Target, an autophagy-related protein from Eubrachyura: MKGYSRRWEFSDQHTVEERKGLARRMKRHQPGNVPVVLGRAAQCRVGTYQELRVSAPGHMSLAQLHLALRTRIEVNPRHSIIFFIGNTLAPVTCTLASLYHNHANTDHFLYVTFCEENFQG

Starting binder, a nanobody (VHH): QVQLVESGGGLVRPGGSLRLSCAASGSTSDIYLMGWYRQAPGKQRELVARISDDGIARYADSVKGRFTISRDNAKNAVYLQMNSLKPEDTAVYYCNADIVAFGITDYWGQGTQVTVSS

A model of the two together, with the target as the first chain:
């Protein structure tokens, strides 16, 4: 499965200085947390546009983050979910800290896309 | 949990003024950016003005010189003074805050209507 591209409201509406400033404050206030922008892929055939900005512990996996946010991203428990960072598949067992270390944007946020699929034929 | 509550919208004639207010309540220990966005029917939501916790303000080009954003950090409140209002300023105005908290970090009010009409 190829990676998904999307336009990010966060980077469109915030200057680089504002984005770096927010990331710095999140890390200072909540050491060990990872600043994440999480968004539904534009090419996804299931669901509507969604983009969330979160601060979450680095020890959480993507699977755990998904479960923690399920009421905000309207996840049906029968949906399949995949994650990408750019064109790179991100296994759901990866921790946010590992993904951040390897893939953080120059504005110090980790940008993660997701896609859910409805299993109902 | 954080709530943003807007007030001050209404109907005003062209050239008039309004002052919008927004206060954050709940667990609001560290609010970095507060601001105002607006959305007219059929258009995308756009930034109007934003102000940081140390008072650095940004404005959309369409409102520079007419609108002034200010902030009271002790009250966790943000204000938008809107002068020389034009019909094109008609929109729902939303308060927004970037809050350094566990979980979701961007919060939005329910919106307040501003209508500029003869």
């Amino acid at each position: 499965m190829k990676g998904y591209s999307r336009r990010w409201e966060f980077s469109d509406q915030h200057t680089v200085e504002e984005r770096k400033g927010l990331a710095r404050r999140m890390k200072r206030h909540q050491p060990g947390n990872v600043p994440v922008v999480l968004g539904r892929a534009a090419q996804c055939r299931v669901g509507t546009y969604q983009e969330l900005r979160v601060s979450a512990p680095g020890h959480m996996s993507l699977a755990q983050l998904h479960l923690a946010l399920r009421t905000r991203i309207e996840v049906n428990p029968r949906h399949s979910i995949i994650f990408f960072i750019g064109n790179t598949l991100a296994p759901v067992t990866c921790t946010l800290a590992s993904l951040y270390h390897n893939h953080a944007n120059t504005d110090h946020f980790l940008y993660v896309t997701f896609c859910e699929e409805n299993f109902q034929g | 949990q954080v709530q943003l509550v807007e007030s001050g919208g209404g109907l005003v004639r062209p050239g008039g003024s309004l002052r919008l207010s927004c206060a954050a309540s709940g667990s609001t220990s560290d609010i970095y950016l507060m601001g105002w966005y607006r959305q007219a029917p059929g258009k995308q939501r756009e930034l109007v003005a934003r102000i940081s916790d140390d008072g650095i303000a940004r404005y959309a080009d369409s409102v520079k010189g007419r609108f002034t954003i200010s902030r009271d950090n002790a009250k966790n409140a943000v204000y938008l003074q809107m002068n020389s209002l034009k019909p094109e300023d008609t929109a729902v105005y939303y308060c927004n805050a970037d809050i350094v908290a566990f979980g979701i970090t961007d919060y939005w009010g329910q919106g307040t209507q501003v209508t500029v009409s003869s």

The site combined a helical face of the target, bearing E18, L22, R25, M26 and H29, with a strand spanning E51 to P57. The binder's CDR3 paired with this strand, CDR1 and CDR2 met the helical face, and the framework reached target E9 and Q13. Numbering is sequential along each chain. All structures and outcomes were computed, and none was tested experimentally. Each design was built on the running best, and only improvements were carried forward.

The modeled complex suggested that Y32→I with T105→S greatly loosened binding relative to the start. Binder Y32 had rested against target L22 and R25, while T105 packed against target M26 and V54 and hydrogen-bonded to the R53 backbone. The variant could not be placed reliably. Losing either the aromatic ring or the threonine methyl may have left too little packing surface.

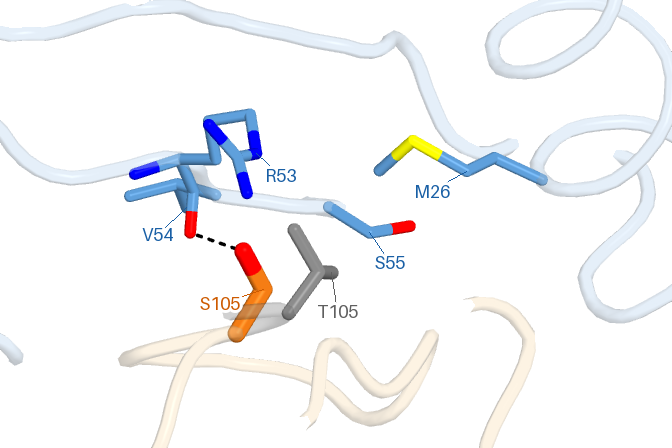
T105→S beside target M26, R53 and V54, with the old side chain gray, the new one orange and target residues blue. Only one of the repeated predictions is pictured each time, with dashes for its possible hydrogen bonds; only those that persist from model to model count as bonds in the text.

Following I99→V and F102→I in CDR3, the complex showed improved predicted binding, and this design became the running best. Binder position 99, previously without a stable contact, now grazed target L22 and M26, and position 102 moved from target P57 to Q30. Binder D106 also gained packing against target L52. Smaller hydrophobic side chains may have let the loop settle better.

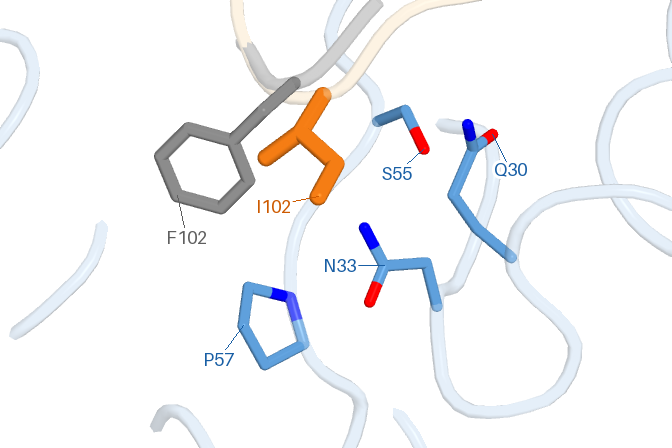
F102→I near target Q30, N33, S55 and P57.

Predicted affinity with D30→Y and R50→Y declined steeply from the running best. Binder position 30, in CDR1, switched its hydrogen bond from target H29 to R25. In CDR2, Y50 replaced a salt bridge to target E18 with a hydrogen bond and no longer bonded to the Q13 backbone. Binder D98 also lost its hydrogen bond to target H14, so a disturbed polar network may have contributed.

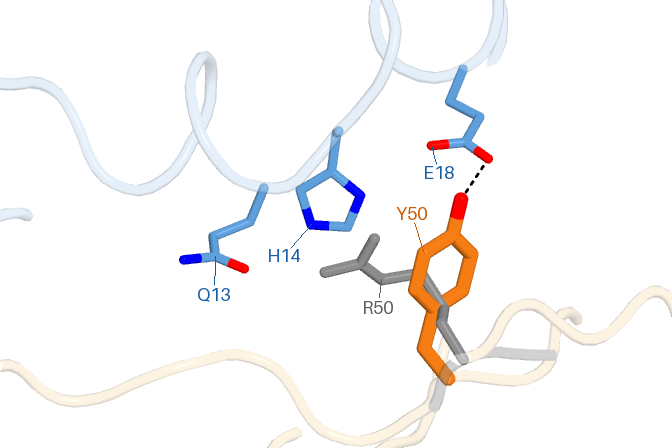
R50→Y near target Q13, H14 and E18.

The main finding for D53→E with I104→W was a far weaker computed interaction. Binder D53 had formed a salt bridge with target R25, and I104 had lain against target L52 and R72. No dependable pose emerged. Tryptophan may have been too bulky beside the strand, or the longer acid may have misplaced its charge.

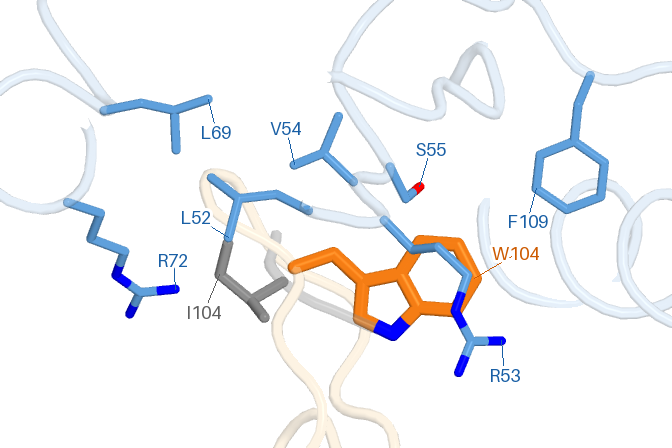
I104→W among target L52, R53, L69 and R72.

Modeling suggested that R58→K with V100→Y loosened binding severely. Binder R58 had bonded to the target Q13 backbone and formed a salt bridge with E18, while V100 sat against target R25, M26 and H29. The new arrangement was uncertain. Lysine retains the charge but lacks arginine's broad hydrogen-bonding group, and tyrosine may have crowded the helix.

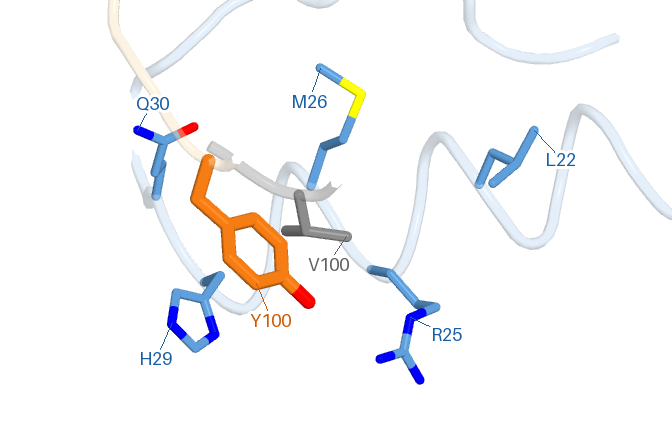
V100→Y near target R25, M26 and H29.

Following R58→K and V100→H, predicted binding was greatly impaired, again without a reliable pose. A smaller, polar ring facing the target helix therefore offered no rescue. Because this design shared K58 with the previous one, the loss could not be assigned to the rings at binder position 100.

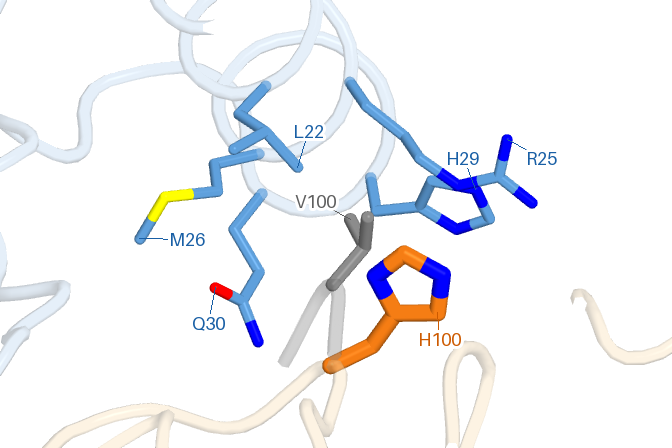
V100→H near target R25, M26 and H29.

Predicted affinity with A101→Q and I102→L improved on the running best, and both substitutions were kept. Binder L102 packed against target A56 and P57, whereas isoleucine had met Q30, and binder Q101 only brushed target H29 and S55. Binder I104 gained target L69, although V100 lost target M26. Leucine's shape plausibly suited the nonpolar end of the strand.

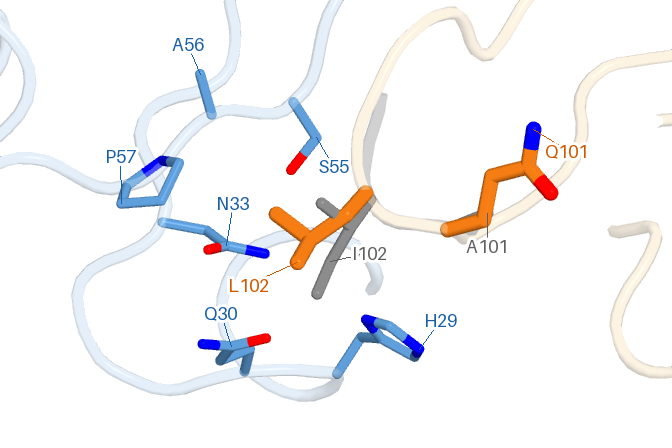
I102→L and A101→Q near target H29, Q30, A56 and P57.

The key result for D98→S with L102→G was a greatly weakened modeled interaction. Serine lost binder D98's salt bridge to target R53 and its packing against L22, while glycine gave up target A56 and P57. The binder shifted, and its framework lost contacts with target E9 and Q13. Both original side chains may have helped hold CDR3 in register.

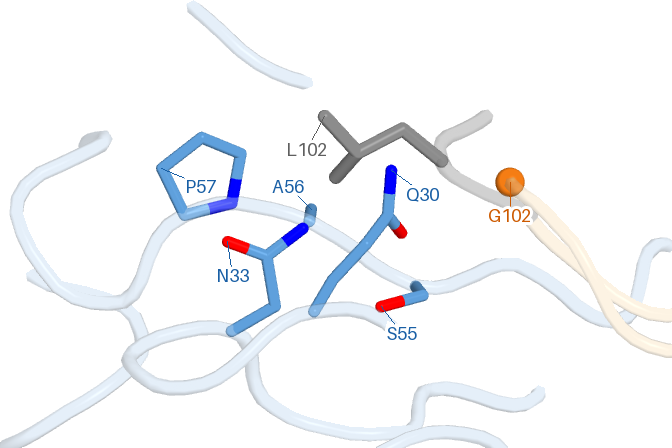
L102→G near target S55, A56 and P57.

The modeled complex suggested that L33→Y with V100→L tightened binding, making this the running best. Binder Y33, in CDR1, retained the packing against target E18 and L22, and L100 reached target M26 as well as R25 and H29. Binder D30 and Y32 gained hydrogen bonds to target H29 and R25, respectively. Fuller coverage of the helix apparently outweighed the loss of some Y32 packing and of binder D53's salt bridge.

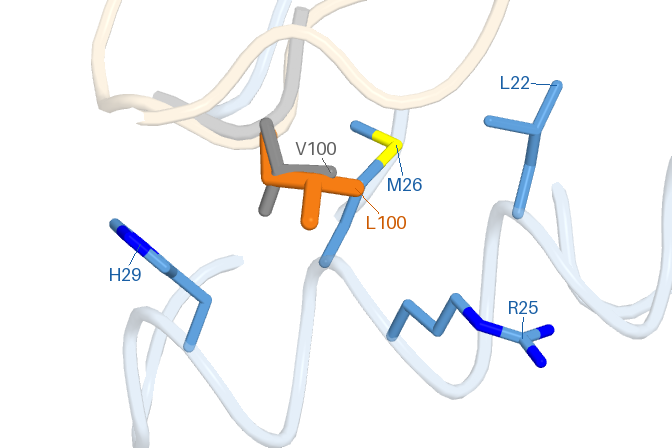
V100→L near target L22, R25, M26 and H29.

Following D98→V and L102→E, the complex showed severely impaired predicted binding. Binder D98 had engaged target H14 and R53 through polar bonds that valine's side chain cannot make. Glutamate introduced a charge where leucine had covered the nonpolar target A56 and P57. Either could explain why no trustworthy pose was found.

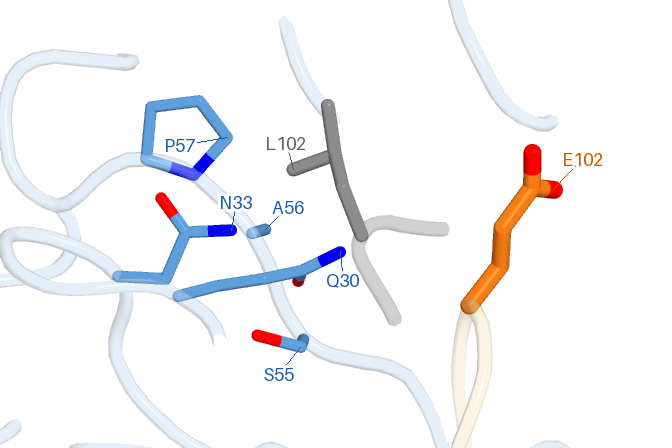
L102→E near target S55, A56 and P57.

Computed affinity with D98→V and L100→V fell far below the running best, and the binder's placement was unresolved. Valine at binder position 100 had served in earlier running bests, albeit without Y33. The likelier cause was therefore removal of the acid facing target H14 and R53.

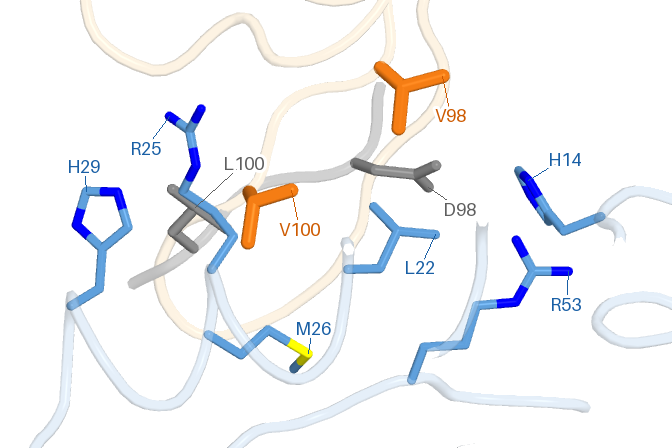
L100→V and D98→V near target H14, L22, M26 and R53.

The notable point about R50→L with T105→I was that the predicted interaction stayed about the same, so neither was kept. Binder L50 lost arginine's polar bonds but still packed against target H14 and E18. Binder I105 preserved the backbone pairing with target R53 and reached L22. Either R50's charge was dispensable or new packing offset its loss.

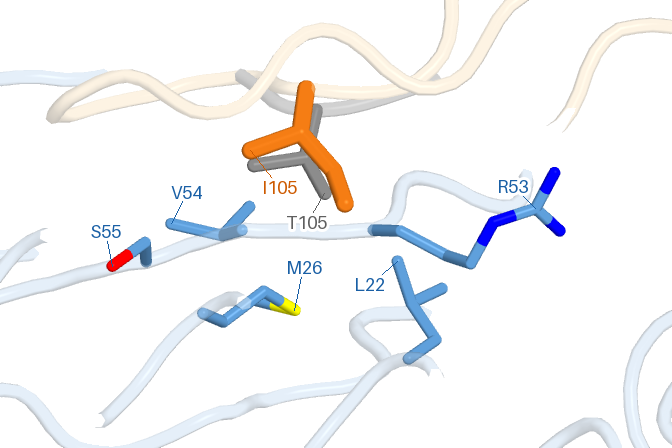
T105→I near target L22, M26, R53 and V54.

Modeling suggested that D30→H with Q101→N loosened binding. Binder D30's hydrogen bond and packing with target H29 gave way to a glancing contact, while position 101 stayed peripheral. Binder Y32 lost its hydrogen bond to target R25, though binder D53 regained its salt bridge there. A poorer CDR1 hold on the helix was one plausible explanation.

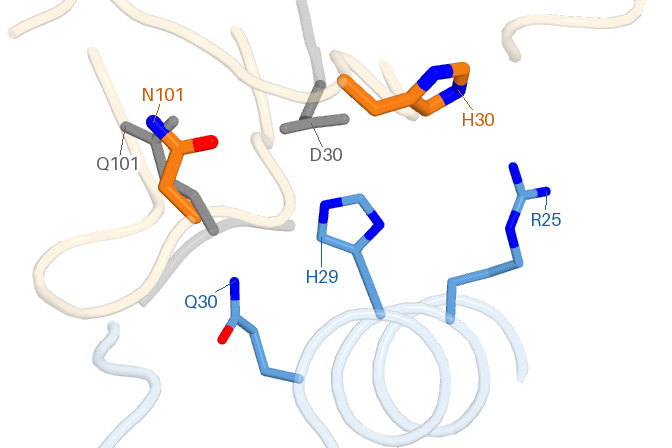
D30→H and Q101→N near target R25, H29 and Q30.

Following D98→E and L100→I, predicted binding was essentially unchanged, and the running best stood. Binder E98 maintained the hydrogen bond to target H14 and the salt bridge to R53, and I100 still covered target R25, M26 and H29. Both positions seemed to tolerate a new shape when their chemistry was conserved.

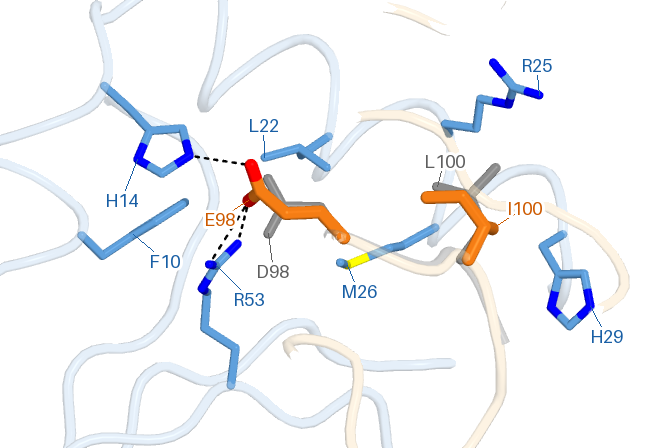
D98→E and L100→I near target H14, R25, M26 and R53.

Expected affinity with Y32→H and G103→S dropped sharply. Binder Y32 had packed against and hydrogen-bonded to target R25, and G103 had paired backbone to backbone with target S55. The variant had no convincing pose. Histidine may have lacked tyrosine's reach, or a side chain at position 103 may have disrupted the strand pairing.

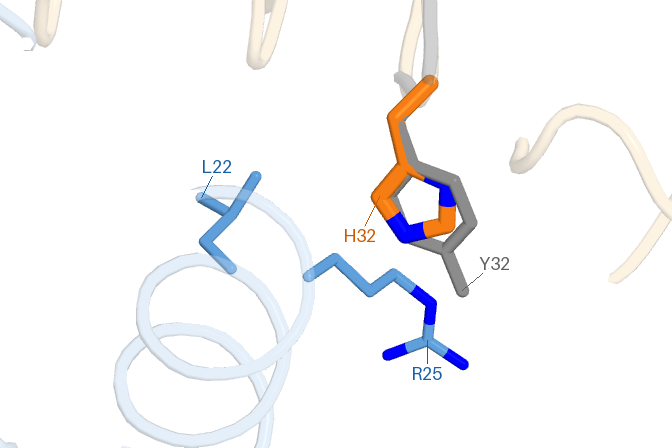
Y32→H laid onto the earlier design's pose, near target L22 and R25.

The central result for R58→N with D106→E was a much weaker predicted interaction. Binder R58 had formed a salt bridge with target E18, and D106 had engaged both the charge and the backbone of target R53. The new geometry was uncertain, but asparagine cannot form a salt bridge, and glutamate's extra length may have spoiled the fit.

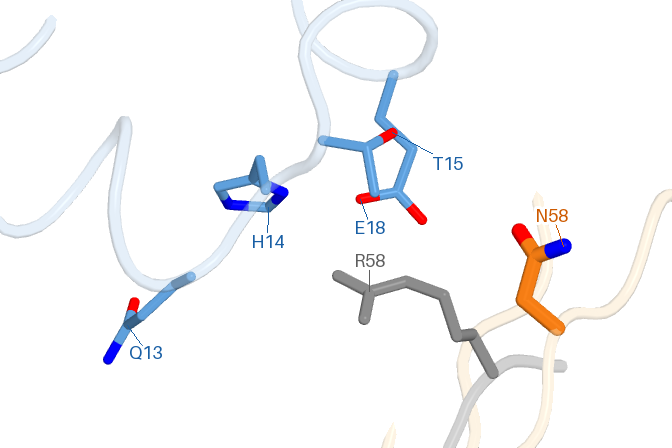
R58→N near target Q13, T15 and E18.

The model suggested that Y32→E with G103→A greatly loosened binding and left the pose undetermined. An acid might in principle pair with target R25, but it sacrifices the ring that lay along that side chain. Even alanine's methyl might also have hindered the backbone pairing with target S55, and the two effects could not be separated.

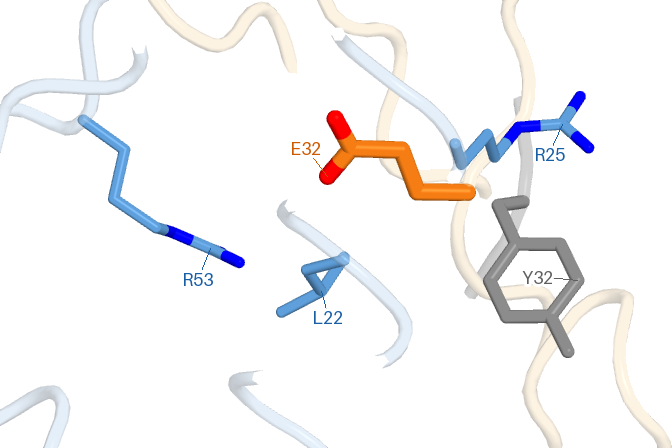
Y32→E near target L22, R25 and R53.

Following R58→Q and D106→S, predicted binding was heavily impaired. These neutral residues removed the binder charges that had paired with target E18 and R53. No reliable complex was obtained, consistent with at least one of those salt bridges helping to orient the binder.

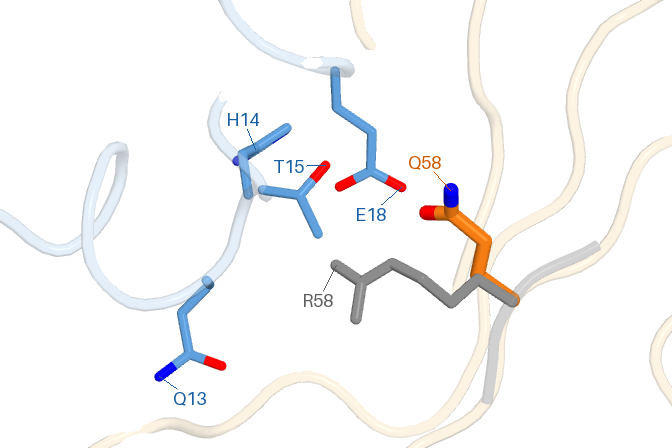
R58→Q laid onto the earlier design's pose, near target Q13, T15 and E18.

The overall best design carried L33→Y, I99→V, V100→L, A101→Q and F102→L. It was predicted to bind far better than the start, and its interface was modeled with confidence.

Final sequence: QVQLVESGGGLVRPGGSLRLSCAASGSTSDIYYMGWYRQAPGKQRELVARISDDGIARYADSVKGRFTISRDNAKNAVYLQMNSLKPEDTAVYYCNADVLQLGITDYWGQGTQVTVSS

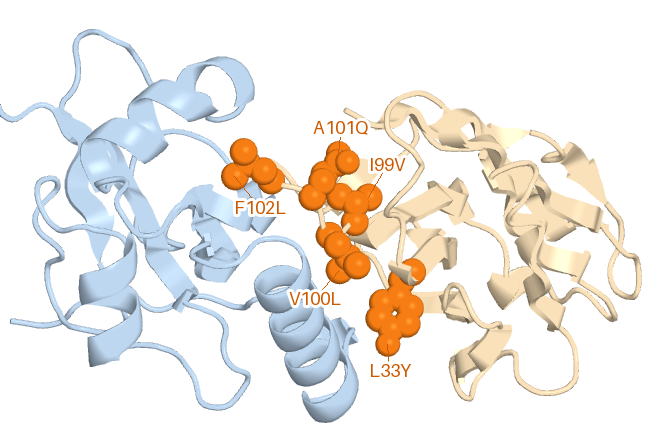
The final complex, with the target pale blue, the binder pale orange and side chains that differ from the start as orange spheres.

The predictions favored a CDR3 that paired with the target strand through the backbones of G103 and residue 105, supported by aliphatic side chains. These were leucine or isoleucine at binder position 100 against the helix, leucine at 102 against target A56 and P57, and isoleucine at 104 against target L52, L69 and R72. They also favored complementary charges, with an acid at binder position 98 and aspartate at 106 facing target R53, and arginine at 58 facing target E18. In CDR1, D30, Y32 and Y33 covered the helix, whereas the charge of R50 in CDR2 could be given up in one design.

Because substitutions came in pairs, these individual preferences remained inferences. The predictions argued against neutralizing binder position 98, replacing R58 or Y32, putting rings at 30, 50, 100 or 104, adding a side chain at 103, or placing glycine or an acid at 102.